Engineer: The target is an HD domain-containing protein from Bacillota, possibly a single domain of it: MDRDLLVSGAILHDIGKIEEYNIGTDIDFTDEGRLLGHIILGVRLLEKYINKRPDFPEELRIKLLHMVVSHHGRYEWQSPKRPKFLEAAILHYLDLIDAEVDIFSSAVESRENPDDHWTSWVKGLERYIFCK

The starting design is a 63-residue minibinder: NNMSRAEKREMLRIIAKYRRRIQAGLAELAQSQSGHDRLPALIAEIGNPGLRKLAAMERVARQ

Folding the sequences together gives this model.
């Protein structure tokens, strides 16, 4: 397992989400973000910077691009591709773990009564969560 | 189209997560002993402007 590739993918896979926002007197969604989404914007951004480096290895280029387009993991989750190598698959599962930790933690912390052994219905998990 | 209060709170949570991830990842790459000399420079060139934009977004959102 190539750790530098994995860490690079972890940084890059959602970098296009930063491009979904405009900064002015307030923050709003960009038209490109709403029409194209962060995967496409991320591919475009990554290509822009790789193209400035004429000797960048092609094998590394395509692996990084694949990690961006496959990190959602499943077609049902709007992933254009499923992960095709180990580091891409690991990245998807790490991203999923991180997202679920956030959902579980937020649900537990949002209880009106901290003595409750169960949360209210958690929409993102489609279930009640045990807190003890 | 303006972002709702709930959307801004979610954005702030995401910003904090991405800042930590980018910062930690750049540090990891900078100390790597692998043969991928090309990765740290590329990732820093993309990641550092990203960090700057995230900081700017956070400042505007908290006004």

Where do they meet?

Analyst: Every structure and binding effect here is a prediction, with no measurement behind it. The binder lays two helices and their connecting loop across a largely helical site. The target offers a hydrophobic stretch including V7, I11, L12, I18, F56 and L64, and strand residues Y21, I23 and I27. Around these lie its acidic D2, D4, D14, D98 and D102, and its basic R3 and R53.

Engineer: We compare each mutant with the incumbent, the best design so far, and mutations always refer to the binder. What does M11V do in the first helix?

Analyst: It gives a predicted loss. Methionine lies against target Y21 and I27, whereas valine reaches only Y21. Binder V60 also loses target I27, so the shorter side chain probably leaves that strand less well covered.

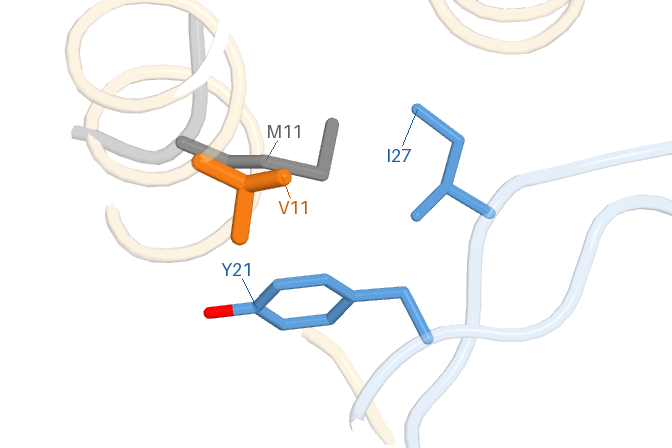
M11V beside target Y21 and I27, with the old side chain gray, the new one orange and target residues blue. These views use one predicted model apiece and draw its polar contacts as dashes; the text follows the consensus of the predictions, so the two can differ.

Engineer: How about R38Y, early in the second helix?

Analyst: Predicted binding is about unchanged, so arginine stays. Both side chains rest on the target loop of D55, F56 and P57. Tyrosine adds a hydrogen bond to D55, while the backbone of binder A41 loses one to target R53, perhaps an even trade.

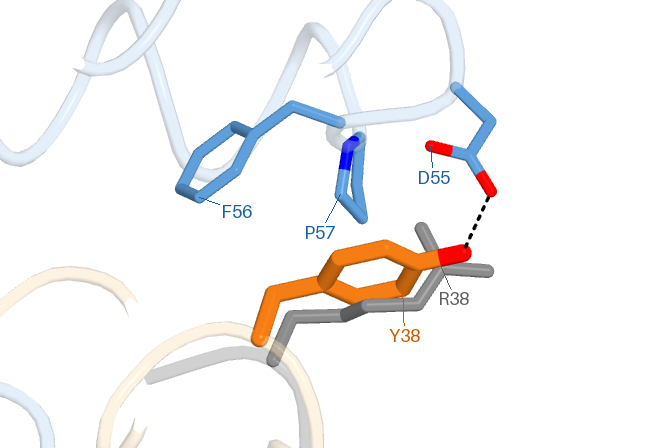
R38Y with target D55, F56 and P57.

Engineer: And its neighbor, L39V?

Analyst: The calculation strongly disfavors it. Leucine spans target D4, L60 and L64, but valine keeps only L60. Binder I46 and L54 also lose their hold on target L12 and I18, respectively. Valine is likely too short to fill this hydrophobic recess.

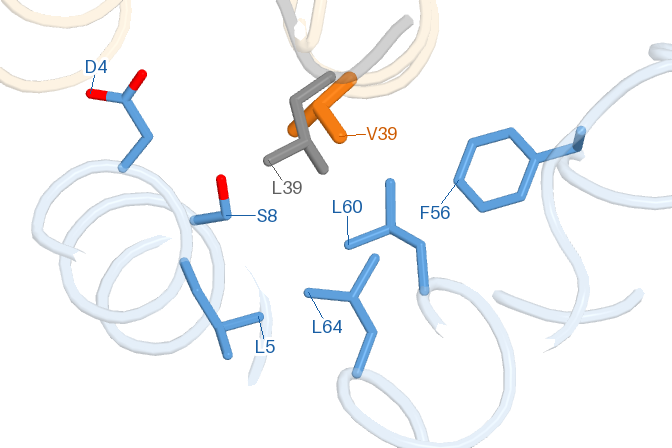
L39V among target D4, L5, S8, F56, L60 and L64.

Engineer: What happens with K17S in the first helix?

Analyst: The calculation is essentially indifferent, and lysine is retained. Serine gives up the salt bridges to target D98 and D102. Meanwhile binder Y18 shifts its hydrogen bonds from target D14 and K17 to the backbone of target I11 and I15. That may compensate, or the bridges may simply contribute little.

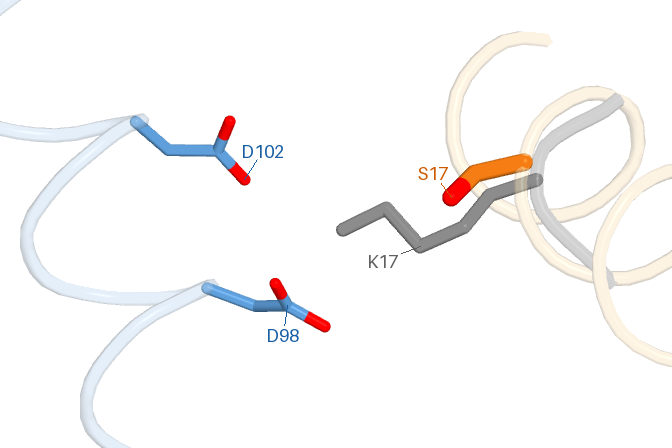
K17S with target D98 and D102.

Engineer: What about S32R, in the connecting loop?

Analyst: Expected affinity hardly moves, and the incumbent stands. Serine hydrogen-bonds to target D4, and arginine forms a salt bridge with it instead. Either seems an adequate partner for the carboxylate.

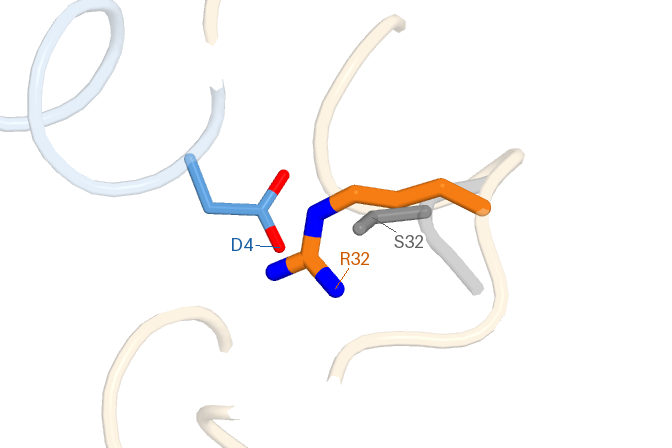
S32R next to target D4.

Engineer: How does M57F fare, late in the second helix?

Analyst: It is a much poorer predicted binder. Both residues touch target Y21, I23 and I27, so the partners alone don't explain it. A rigid ring may fit badly where flexible methionine can follow the strands' surface.

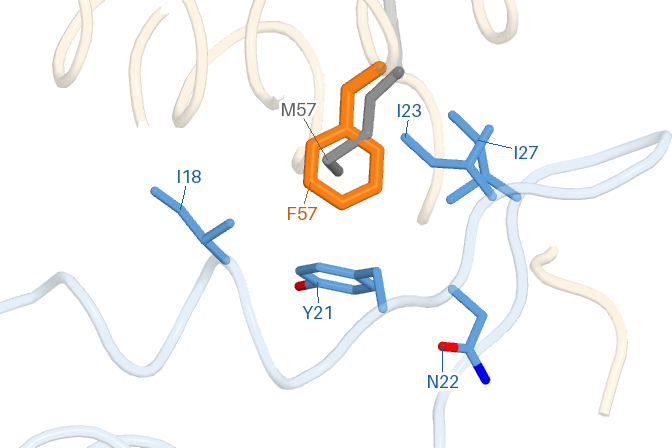
M57F with target I18, Y21, N22, I23 and I27.

Engineer: And P40K, near the start of that helix?

Analyst: That is a predicted gain, and the mutant becomes the incumbent. Proline has no lasting target contact, and lysine only grazes target D4. Elsewhere, binder L26, L39 and I46 pick up target I11, S8 and I15, respectively, though L39 loses target L60 and binder Y18 loses hydrogen bonds. Positive charge near the acidic D4 may help, as may a subtly reseated helix.

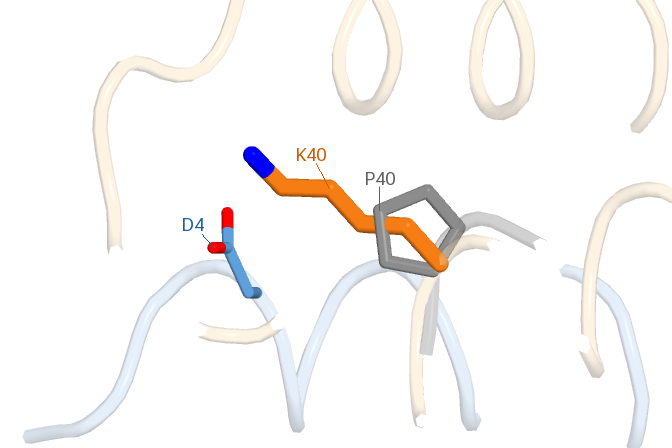
P40K near target D4.

Engineer: With K40 in place, what does L26I do in the first helix?

Analyst: It is expected to reduce affinity sharply. Leucine sits against target I11, which isoleucine scarcely reaches. The two are isomers, so shape is the likely cause: isoleucine branches next to the backbone, placing its bulk differently and suiting a helix less well.

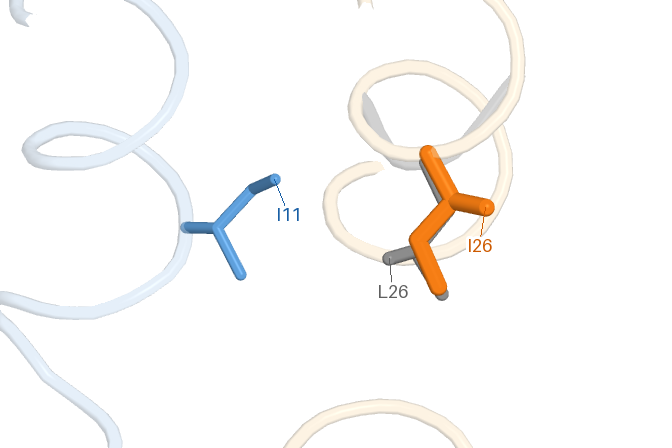
L26I beside target I11.

Engineer: What about I22F, a helical turn earlier?

Analyst: The predicted loss is large. Isoleucine contacts target I11, and phenylalanine touches both I11 and I15, but binder L26 loses I11. The ring may be crowding out its neighbor, so touching more of the target need not mean fitting it better.

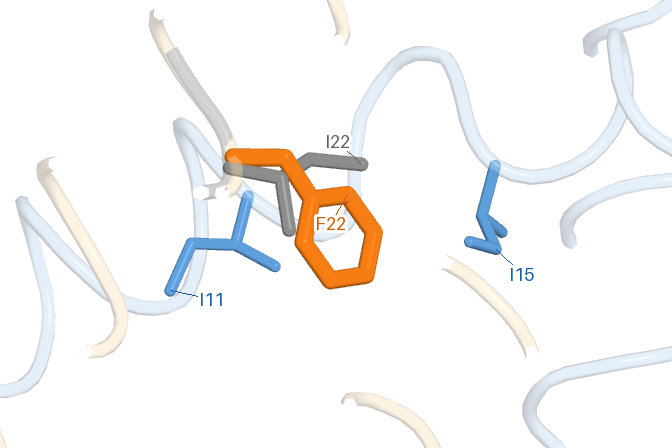
I22F with target I11 and I15.

Engineer: And A30R, toward the end of the first helix?

Analyst: It makes no appreciable predicted difference and isn't adopted. Neither residue has a steady target contact, so the added charge apparently finds no partner.

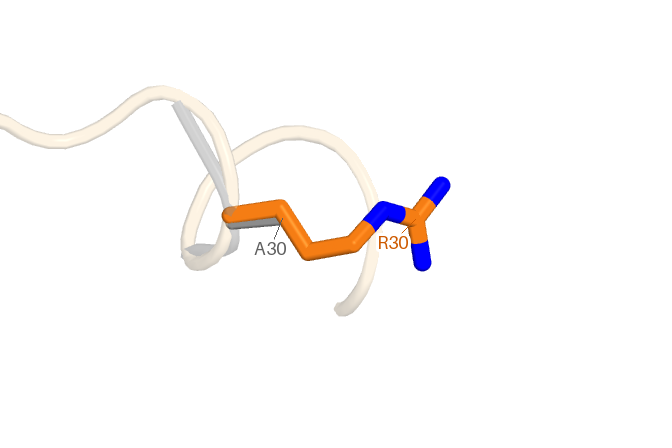
A30R, with no target residue close enough to draw.

Engineer: Back at position 39, how does L39M do?

Analyst: It is about as good a predicted binder as the incumbent, which keeps leucine. Methionine preserves the contacts with target D4, S8 and L64 and adds L5 and L60. Taken with valine, this suggests the recess needs a hydrophobic side chain with leucine's reach, while extra length adds little.

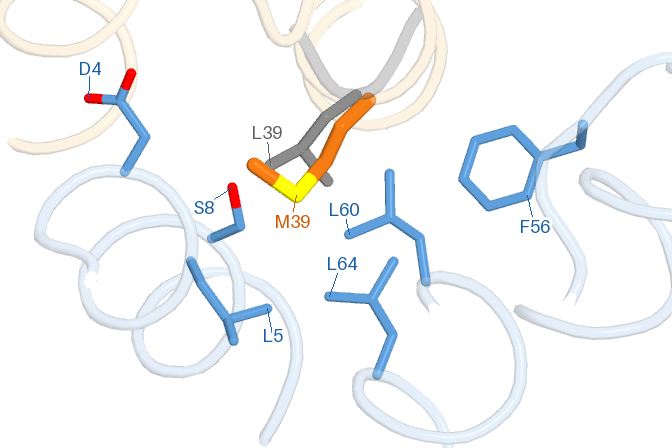
L39M among target D4, L5, S8, F56, L60 and L64.

Engineer: What comes of K40Y?

Analyst: The calculation disfavors it, so lysine stays. Tyrosine lacks even lysine's glancing contact with target D4, and binder L26 slips off target I11. This hints that lysine offers something beyond replacing proline, plausibly its charge.

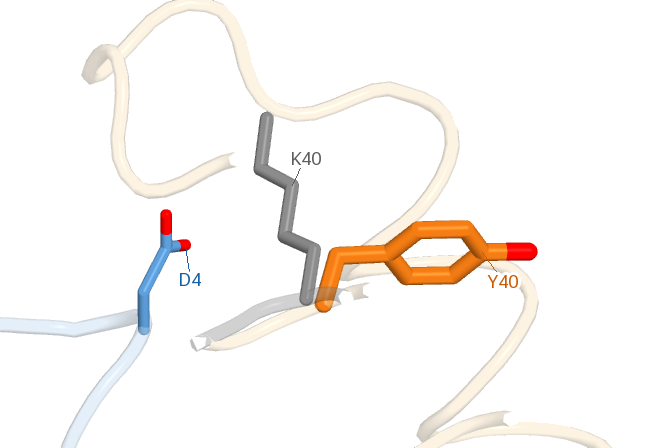
K40Y near target D4.

Engineer: And I43H, a turn further along the second helix?

Analyst: A large predicted loss follows. Histidine keeps isoleucine's contacts with target S8, I11 and L12, and even hydrogen-bonds to S8. However, binder A41 and L42 both lose target R53. Burying a polar ring against hydrophobic residues probably costs more than the hydrogen bond returns.

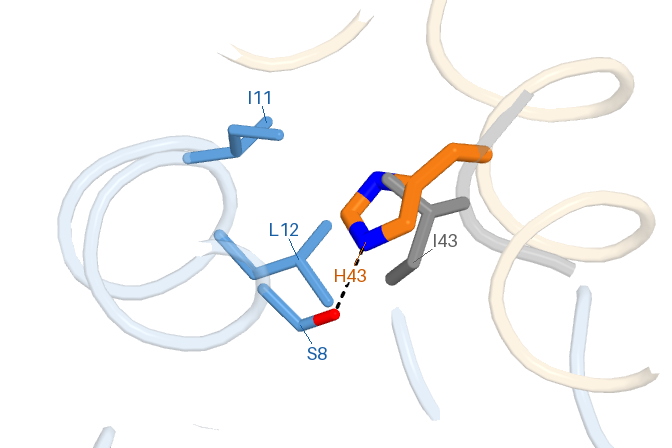
I43H with target S8, I11 and L12.

Engineer: What does A16N do in the first helix?

Analyst: The calculation favors it, making P40K+A16N the incumbent. Neither alanine nor asparagine holds a steady contact with the target, and no contacts change elsewhere, so the interface leaves this predicted gain unexplained.

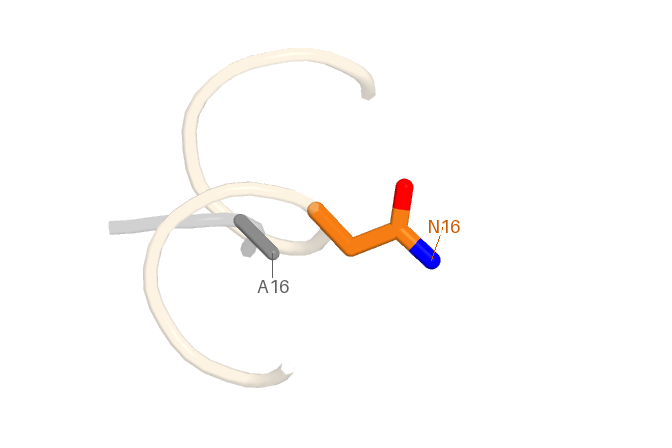
A16N, with no target residue near enough to show.

Engineer: On that background, what about S32A?

Analyst: It is a far poorer predicted binder. Alanine lacks the hydroxyl that bonds to target D4, and the mutant has no reliably modelled pose, so its contacts can't be read. Since arginine is tolerated here, the loop may need a polar partner for D4 rather than serine specifically.

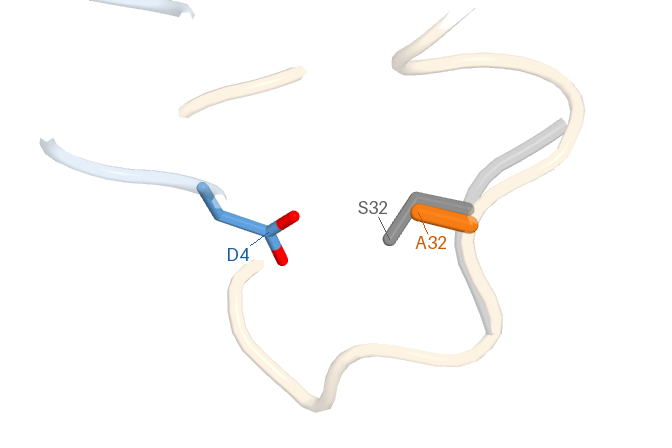
S32A next to target D4.

Engineer: How does L26V compare?

Analyst: Expected affinity falls steeply. Valine only brushes target I11, where leucine packs against it, and binder I22 loses target D14 and I15. New contacts at the binder's N-terminus don't make up for this. Like isoleucine, valine branches beside the backbone, supporting the idea that leucine's shape matters.

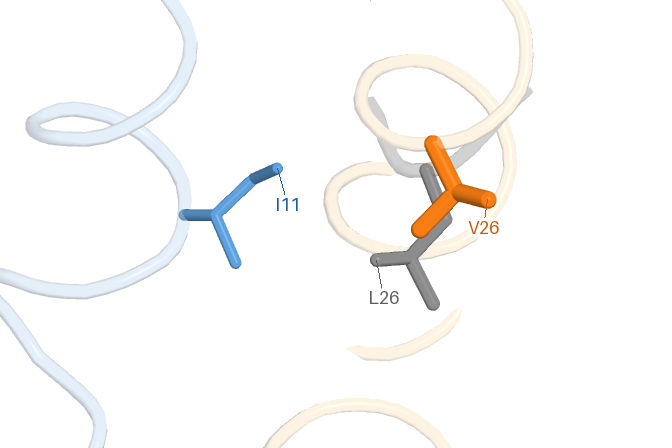
L26V beside target I11.

Engineer: And P49R, in the second helix?

Analyst: The calculation rates it level with the incumbent, so proline remains. Proline just skims target Y49. Arginine lies against target L45 and Y49, hydrogen-bonds to Y49 and forms a salt bridge with target E19. Water may compete for those polar interactions, and binder I22 loses target I15, possibly offsetting any benefit.

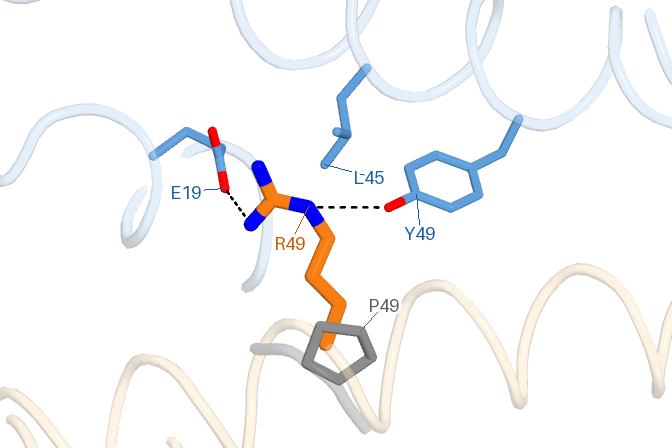
P49R with target E19, L45 and Y49.

Engineer: What about Y18M in the first helix?

Analyst: Predicted binding stays much the same, and tyrosine is kept. Methionine still contacts target D14 and K17 but no longer target I18. The binder's N-terminus gains contacts while its I22 loses some. An aromatic ring doesn't appear essential here.

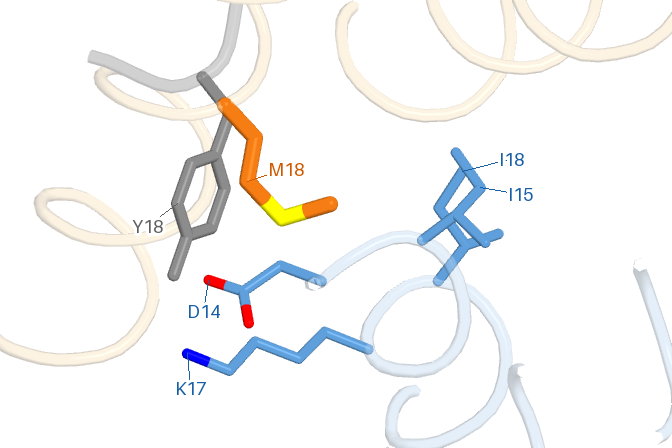
Y18M with target D14, I15, K17 and I18.

Engineer: Which design comes out best overall?

Analyst: P40K+A16N, a far better predicted binder than the start, with a confidently modelled interface. Its sequence is: NNMSRAEKREMLRIINKYRRRIQAGLAELAQSQSGHDRLKALIAEIGNPGLRKLAAMERVARQ

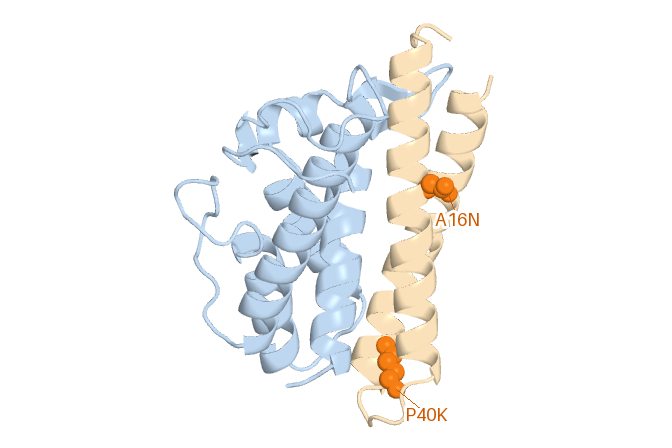
The final complex, with the target pale blue, the binder pale orange and the changed side chains, N16 and K40, as orange spheres.

Engineer: So what does this target want from a binder?

Analyst: The predictions favor well-fitted, nonaromatic hydrophobic side chains at the core. That means binder I22 by target I15, binder L26 on target I11, binder I43 on target I11 and L12, and leucine or methionine at binder position 39, reaching target L64. Flexible methionines at binder positions 11 and 57 suit the target strands around Y21 and I27.

Near target D4, they favor a hydrogen-bond donor at binder position 32 and lysine at 40. Asparagine at binder position 16 is also preferred, for unclear reasons. Binder positions 17, 18, 30, 38 and 49 tolerate the substitutions tried, and added salt bridges bring no evident predicted gain.

The calculation argues against valine at binder positions 11, 26 or 39, isoleucine at 26, phenylalanine at 22 or 57, histidine at 43, tyrosine at 40 and alanine at 32. Across this site, shape and chemical fit appear to matter more than additional contacts.